# Minibinder variants against a phasin family protein

The target is a phasin family protein from Nitrososphaeria.

Target sequence, possibly a single domain: MTENEKFKNIYENAYNQQKQTMELNYTQFKNMIENAYLQHIQSIELYYTQLKNMIENAYNQHIQMIKTNASIMKSYSSMFGNNEIGKNIEKMESDFLTLNEESKKSMIGQLDLIKDNYLSNAAKINEGYHKMQSIDKFVPNPDGSVGSK

Starting binder: SDDEEIRRRLREVAFNALRKYFDIFLKFLKENGIDINYEYQEGFEDLSEEEFLRRIKEVFKEAEEQIKDPFQAFLRQFFRQWMEFFIFLAEL

Co-folded model of the target and the binder:
């Protein structure tokens, strides 16, 4: 084996070891980014589930308050023998219950829309990171140049 | 930021509902002999959130001052509790 062939083999081995080391480091970095993304997604889902449940519970409590108060008011109106007050209470109860349901649906709909927008944006950012993780852009070619040819 | 815009949209939904609840309440009061100053009733839909909350509190205080029938005072107090609940939701 000539001295030139010996030096060529040493140089190629060093290049390959450097490339393998960079590939390992990049894979570890990619895995760290993917784990951070999955944790971020899970955090978003948990936050909106908790907020959605809190809002649903608040509206459900409000429904019970509407019904209870209307029942009490109807009992008091019967003491006066006034049918018009009783009719007004029943109409107000119906309008409140209808509006409460419409408001609940609108609020939950906005929460779901906002959550889906956050998840979509997070997915787009993660997709961008995956495109940027090509190791070929960072490993020198055997001629010493950088970037794909 | 996106979070700030999202909170604004949720608060807008809550305040739209609160305005409609308030209109129903004022109609009920009028039907039962309690006539609140119509200036407060007109243009509530155009008020800023802060002005709307302030005017709601003024309307409730005025209603308490006009109530002469214990039955209506009892009704007024129940409606105040319900409207305060919606204001709390809108202030999230």
């Amino acid at each position: 084996m000539t001295e030139n062939e010996k030096f060529k083999n040493i140089y190629e081995n060093a290049y390959n070891q450097q490339k393998q080391t960079m590939e390992l480091n990049y894979t570890q970095f990619k895995n760290m980014i993917e784990n951070a993304y999955l944790q971020h997604i899970q955090s978003i889902e948990l936050y909106y589930t908790q907020l959605k449940n809190m809002i649903e519970n608040a509206y459900n409590q409000h429904i019970q308050m509407i019904k209870t108060n209307a029942s009490i008011m109807k009992s008091y109106s019967s003491m006066f023998g006034n049918n018009e007050i009783g009719k007004n209470i029943e109409k107000m109860e119906s309008d409140f219950l209808t509006l409460n349901e419409e408001s609940k649906k609108s609020m939950i709909g906005q929460l779901d829309l906002i959550k889906d927008n956050y998840l979509s944006n997070a997915a787009k950012i993660n997709e961008g990171y995956h495109k940027m993780q090509s190791i070929d852009k960072f490993v020198p070619n055997p001629d010493g140049s950088v970037g794909s040819k | 930021s996106d979070d700030e815009e999202i909170r604004r949209r949720l608060r807008e939904v809550a305040f739209n509902a609160l305005r409609k609840y308030f209109d129903i309440f004022l109609k009920f009061l009028k039907e039962n002999g309690i006539d609140i100053n119509y200036e407060y009733q007109e243009g509530f839909e155009d008020l800023s959130e802060e002005e709307f909350l302030r005017r709601i509190k003024e309307v409730f205080k005025e209603a308490e001052e006009q109530i002469k029938d214990p039955f209506q005072a009892f009704l007024r107090q129940f409606f105040r509790q319900w409207m305060e609940f919606f204001i709390f939701l809108a202030e999230l």

All structures here are computer models, and every effect on binding is predicted from them rather than measured.

## Serine in place of Ala17, tyrosine in place of Glu31, phenylalanine in place of Leu75

This triple variant ranks about level with the starting design, which remains the current lead. On binder helix 1, Ser17 adds a hydrogen bond to target Ser103, while Tyr31 only grazes target Asn88. On helix 3, the larger Phe75 keeps leucine's contact with target Met73 and also reaches Met92, without a net gain for the set.

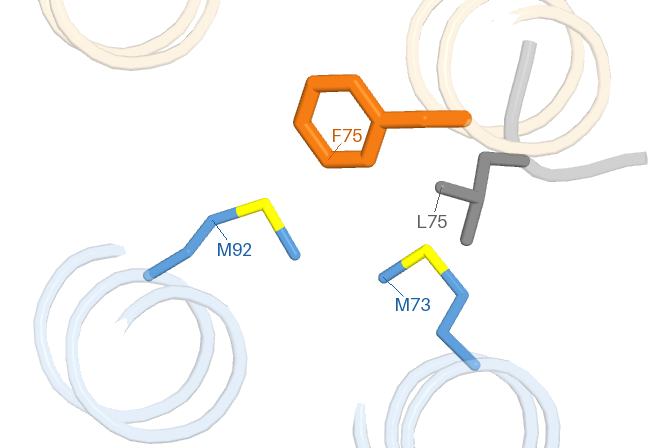
Phenylalanine in place of Leu75 near target Met73 and Met92, with the old side chain gray, the new one orange and target residues blue. Dashes in these pictures mark polar contacts in a single prediction; only those that persist from model to model count as bonds in the text.

## Phenylalanine in place of Gln81

Phenylalanine at this helix 3 position is neither favored nor disfavored by the calculation. Gln81 has no stable target partner, whereas the ring lies against target Met65. That nonpolar pairing is chemically reasonable, but contacts also shift around binder Phe71 and Phe74, and the mutation is not kept.

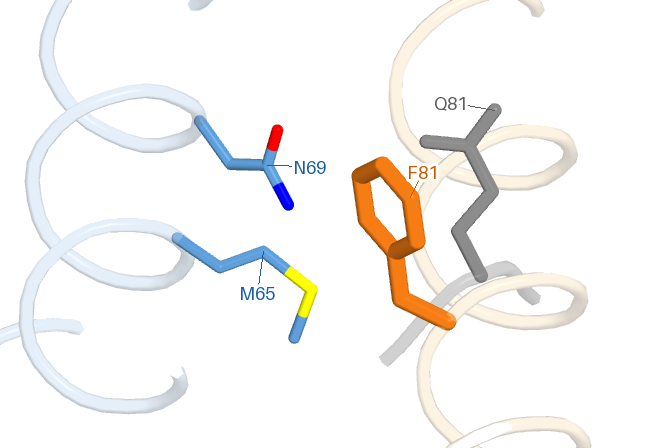
Phenylalanine in place of Gln81, with target Met65 and Asn69.

## Tyrosine in place of Phe85

Adding a hydroxyl to this helix 3 ring leaves the ranking essentially unchanged. Phenylalanine rests against target Ala58 and His62, and tyrosine against His62 and Met65. Either ring appears to suit this surface, and the current lead keeps Phe85.

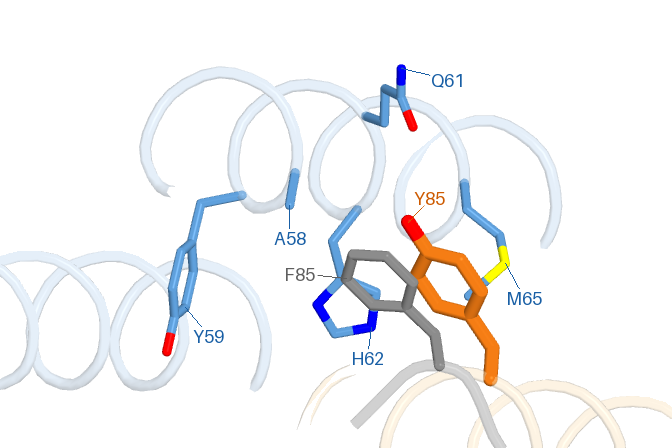
Tyrosine in place of Phe85, with target Ala58, His62 and Met65.

## Leucine in place of Ile6, histidine in place of Ile24, valine in place of Phe71

Together these mutations rank about the same as the current lead and are set aside. On helix 1, Leu6 retains target Ile114 but trades Tyr118 for Leu111, and His24 adds target Leu99 to its contacts with Asp95 and Phe96. On helix 3, the smaller Val71 still meets target Tyr76 and Ile85 but loses Met73 and Ser77. Gains and losses may offset one another.

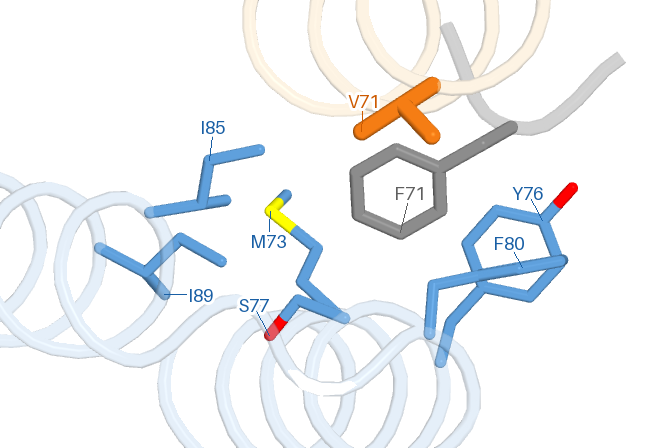
Valine in place of Phe71, with target Met73, Tyr76, Ser77 and Ile85.

## Histidine in place of Phe79, tyrosine in place of Phe85, valine in place of Leu89

The calculation is indifferent to this helix 3 combination, so the current lead stands. His79 gives up phenylalanine's contacts with target Met92 and Phe96. Tyr85 keeps target His62 but loses Ala58, and Val89 meets target Tyr59 as leucine does. A new hydrogen bond between binder Asp3 and target Tyr47 may compensate for the lost nonpolar contact.

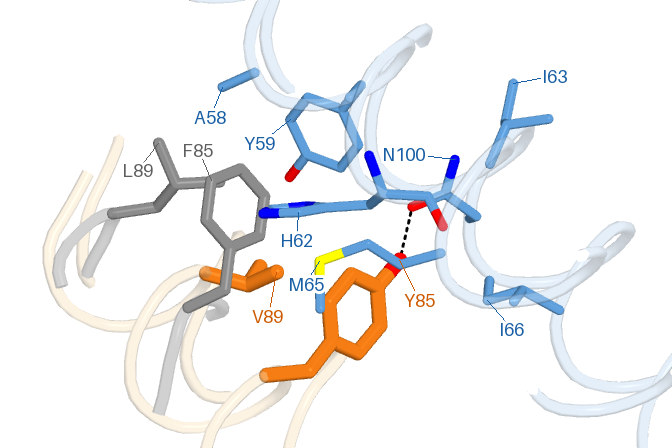
Tyrosine in place of Phe85 and valine in place of Leu89, with target Ala58, Tyr59 and His62.

## Isoleucine in place of Asp3

With isoleucine in the binder's opening loop, the variant ranks no better or worse. Aspartate only brushes target Tyr118, and isoleucine finds no lasting partner for its nonpolar surface. Asp3 stays.

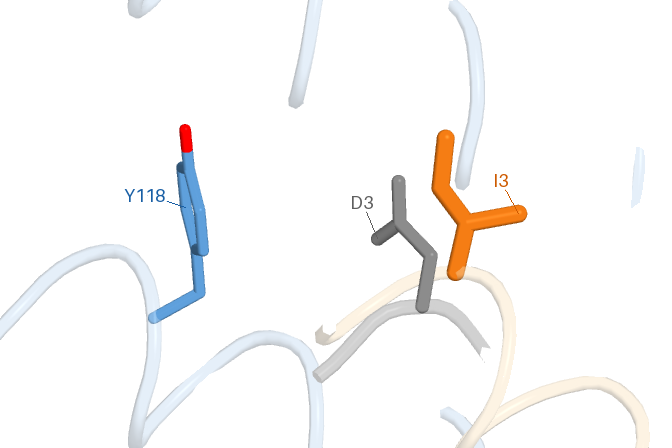
Isoleucine in place of Asp3, with target Tyr118.

## Alanine in place of Phe78

Trimming this helix 3 side chain to alanine makes little difference to the ranking, and the mutation is not adopted. Ala78 preserves the ring's contact with target Asn69 but loses Ile72. Binder Phe74 and Trp82 both pick up target Met73, so neighboring rings may make up for the missing bulk.

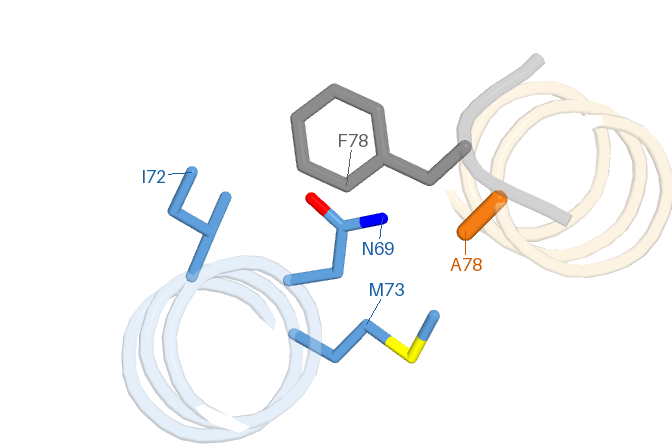
Alanine in place of Phe78, with target Asn69, Ile72 and Met73.

## Histidine in place of Phe86

The histidine variant ranks alongside the current lead without displacing it. From helix 3, Phe86 only skims target Tyr59, His62, Asn100 and Ser103, and histidine makes no persistent contact. There is probably little direct interaction to lose.

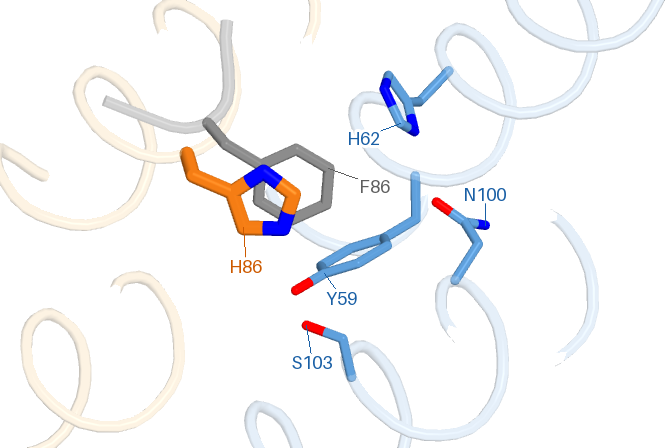
Histidine in place of Phe86, with target Tyr59, His62, Asn100 and Ser103.

## Tryptophan in place of Val13

Tryptophan at this helix 1 position ranks worse, so Val13 remains. Valine fits against target Ser106 and Met107, while the indole keeps Met107, loses Ser106 and reaches Tyr59 and Ser103. Despite its wider reach, the large ring may fit awkwardly between the helices.

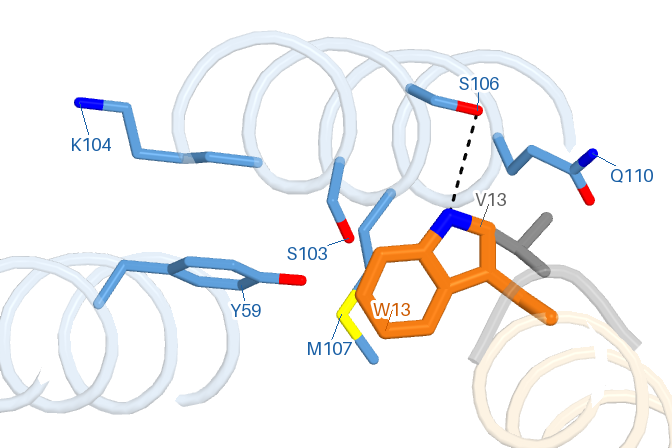
Tryptophan in place of Val13, with target Tyr59, Ser103, Ser106 and Met107.

## Threonine in place of Phe78

Threonine here ranks on a par with the current lead and is not retained. Like alanine, it keeps target Asn69 and loses Ile72, while binder Phe74 gains target Met73. In this background, the helix 3 site seems not to require an aromatic ring.

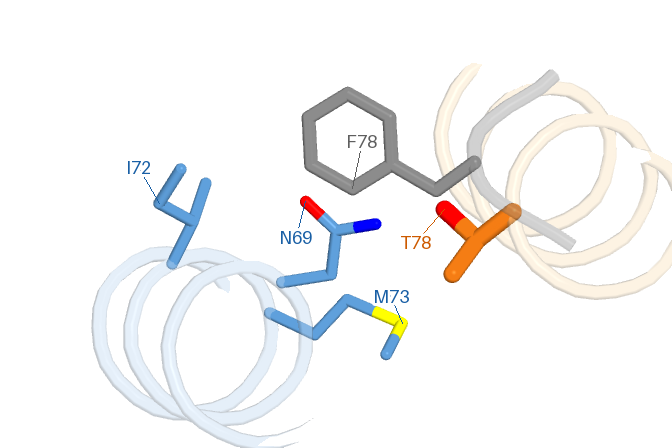
Threonine in place of Phe78, with target Asn69, Ile72 and Met73.

## Valine in place of Asp2

The ranking holds steady with valine in the opening loop. Both side chains lie against target Tyr118, while binder Asp3 gains a hydrogen bond to target Tyr47 and binder Ile6 comes into contact with the same tyrosine. Exchanging the charge for a short nonpolar group is not enough to change the current lead.

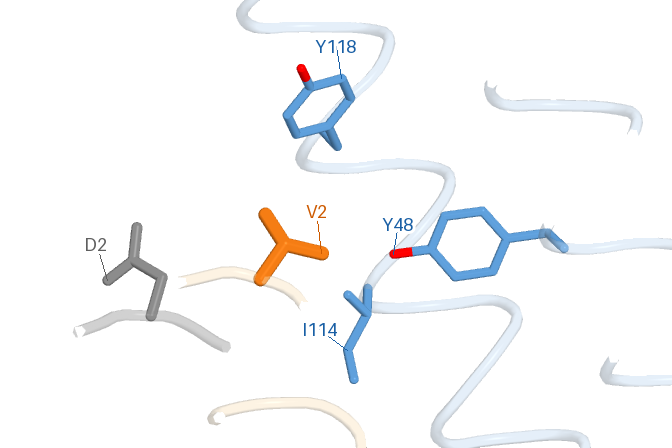
Valine in place of Asp2, with the old binder laid onto the new pose beside target Tyr48, Ile114 and Tyr118.

## Leucine in place of Asp2, threonine in place of Ile6, glutamine in place of Phe74

This combination ranks better and becomes the current lead. Where Asp2 meets target Tyr118, Leu2 settles against target Tyr47 and Leu51, a nonpolar patch suited to leucine, and its backbone hydrogen-bonds to Tyr47. On helix 1, Thr6 keeps target Ile114, leaves Tyr118 and forms a hydrogen bond with Tyr48.

On helix 3, Gln74 retains target Ile72, exchanges Tyr76 for Met73 and hydrogen-bonds to Asn69. Binder Pro70 and Asp3 take up contacts with target Tyr76 and Tyr118, respectively. The gain plausibly comes from adding polar bonds while keeping nonpolar surfaces covered, but no mutation can be credited alone.

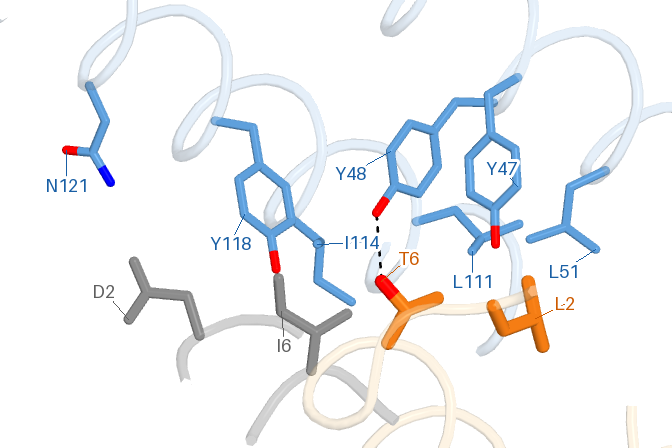
Threonine in place of Ile6 and leucine in place of Asp2, with target Tyr47, Tyr48, Leu51, Ile114 and Tyr118.

## Valine in place of Ile24, aspartate in place of Glu31, lysine in place of Glu58

These mutations rank roughly even with the new current lead and are not carried forward. The conservative helix 1 changes preserve their partners: Val24 meets target Met92, Asp95 and Phe96, and Asp31 remains at the edge of target Asn88. Binder position 58, on helix 2, has no consistent target contact with either charge.

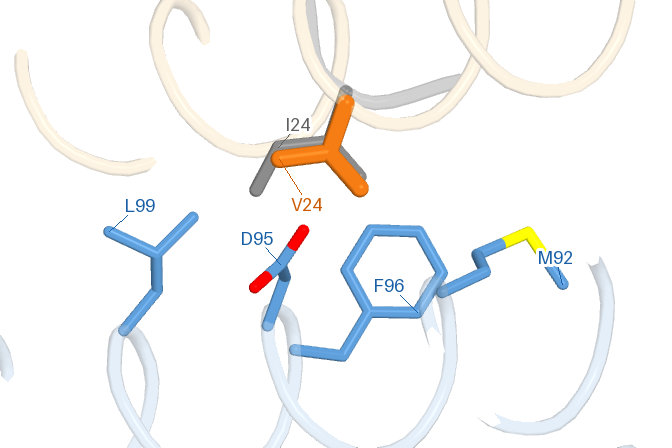
Valine in place of Ile24, with target Met92, Asp95 and Phe96.

## Lysine in place of Phe86

Lysine at this helix 3 site is disfavored by the calculation and dropped. In the current lead, Phe86 leans on target His62. Lysine instead hydrogen-bonds to target Tyr59 and Ser103, and binder Tyr21 also loses its His62 contact. Since histidine is tolerated in the starting design, the cost may lie in partly burying a positive charge more than in removing phenylalanine.

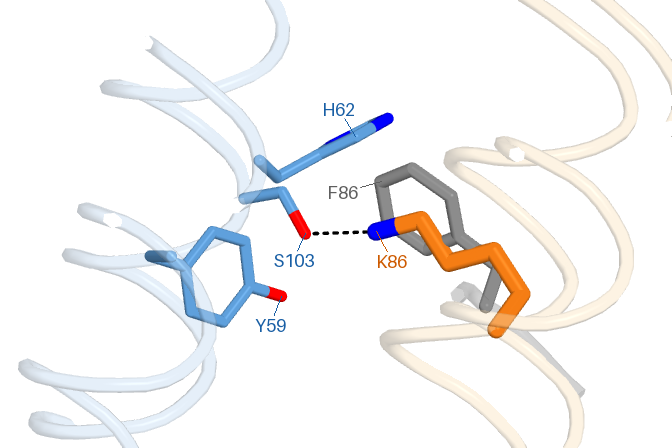
Lysine in place of Phe86, with target Tyr59, His62 and Ser103.

## Alanine in place of Val13

The alanine variant ranks worse, and valine is kept. The shorter side chain still reaches target Met107 but no longer Ser106. With tryptophan also disfavored, this helix 1 site appears to need an intermediate size that fills the space without crowding it.

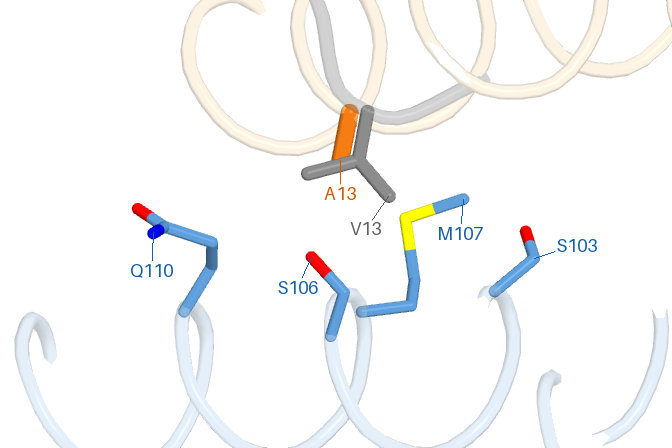
Alanine in place of Val13, with target Ser106 and Met107.

## Glutamate in place of Tyr21

The calculation favors glutamate at this helix 1 position, and the variant becomes the current lead. Tyrosine lies among target His62, Phe96, Leu99 and Asn100, hydrogen-bonding to the Asn100 side chain and to the backbone of Phe96 and Asn100. Glutamate stays against His62 and Phe96 and forms hydrogen bonds with both His62 and Asn100.

A carboxylate is a good acceptor for these polar side chains, and bridging them may outweigh the loss of the ring. Elsewhere, binder Ala14 gains target Met107 and binder Pro70 gains target Phe80, although binder Thr6 loses its bond to target Tyr48.

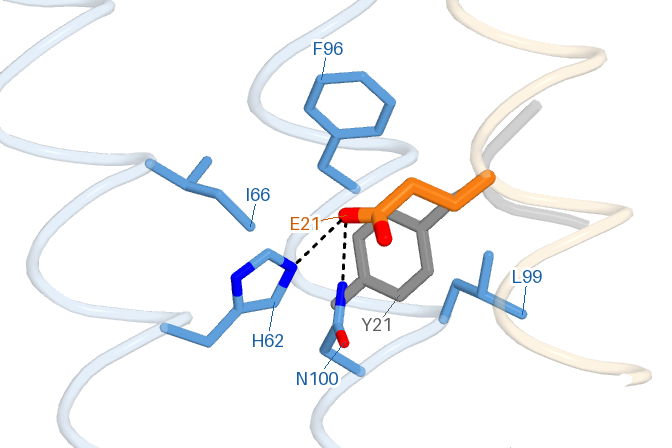
Glutamate in place of Tyr21, with target His62, Phe96, Leu99 and Asn100.

## Phenylalanine in place of Gln81, revisited

On the current lead, this mutation ranks far worse and is discarded. Gln81 now already touches target Met65 from helix 3, and phenylalanine has the same partner. Binder Ala14 loses target Met107 while other contacts form, none of which explains so large a drop. The same mutation is neutral in the starting design, so its effect appears to depend on the surrounding sequence.

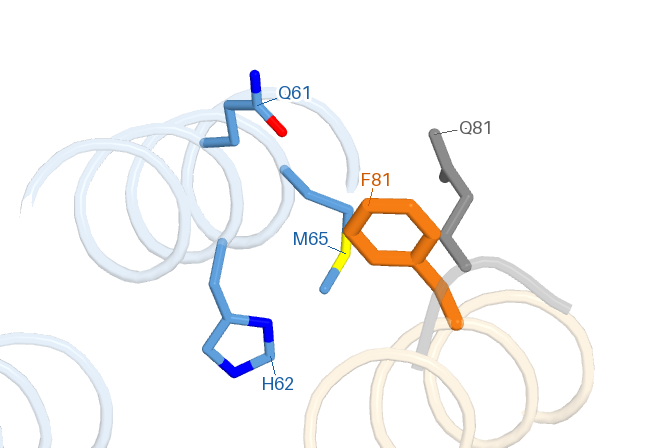
Phenylalanine in place of Gln81, with target Gln61, His62 and Met65.

## The resulting design and the target's preferences

The best design carries leucine in place of Asp2, threonine in place of Ile6, glutamate in place of Tyr21 and glutamine in place of Phe74. It ranks far better than the start, and its interface is predicted with confidence.

Final binder: SLDEETRRRLREVAFNALRKEFDIFLKFLKENGIDINYEYQEGFEDLSEEEFLRRIKEVFKEAEEQIKDPFQAQLRQFFRQWMEFFIFLAEL

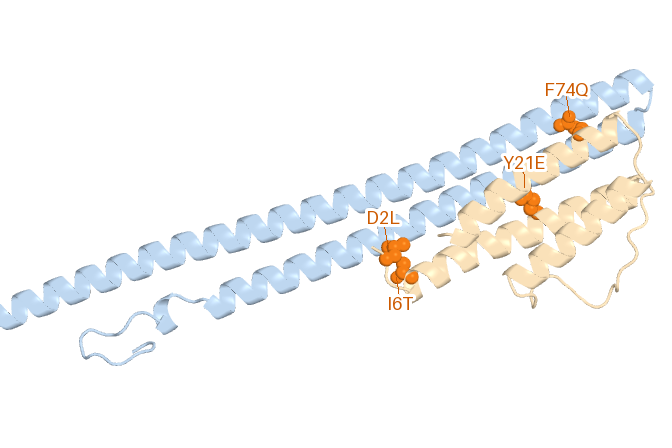
The final complex, with the target pale blue, the binder pale orange and side chains that differ from the start as orange spheres.

The predictions favor a largely nonpolar face on binder helices 1 and 3, laid along the target's helices. On helix 1, Leu10, Val13 and Ala14 gather around target Met107, while binder Ile24 and Phe28 cover target Met92 and its neighbors. On helix 3, Pro70 and Phe71 meet target Tyr76, and the binder's aromatic Trp82, Phe85 and Phe88 cover the target stretch from Met54 to His62.

Within that face, the calculation favors glutamate at binder position 21, bridging target His62 and Asn100, and a valine-sized side chain at 13. As a group, it also favors leucine at 2 against target Tyr47 and Leu51, threonine at 6 against target Ile114, and glutamine at 74 beside target Asn69.

The predictions argue against alanine or tryptophan at binder position 13, lysine at 86, and phenylalanine at 81 once the favored mutations are present. Extra bulk or hydrogen bonds do not reliably improve predicted binding to this target, which seems to reward a match of size and polarity at each site.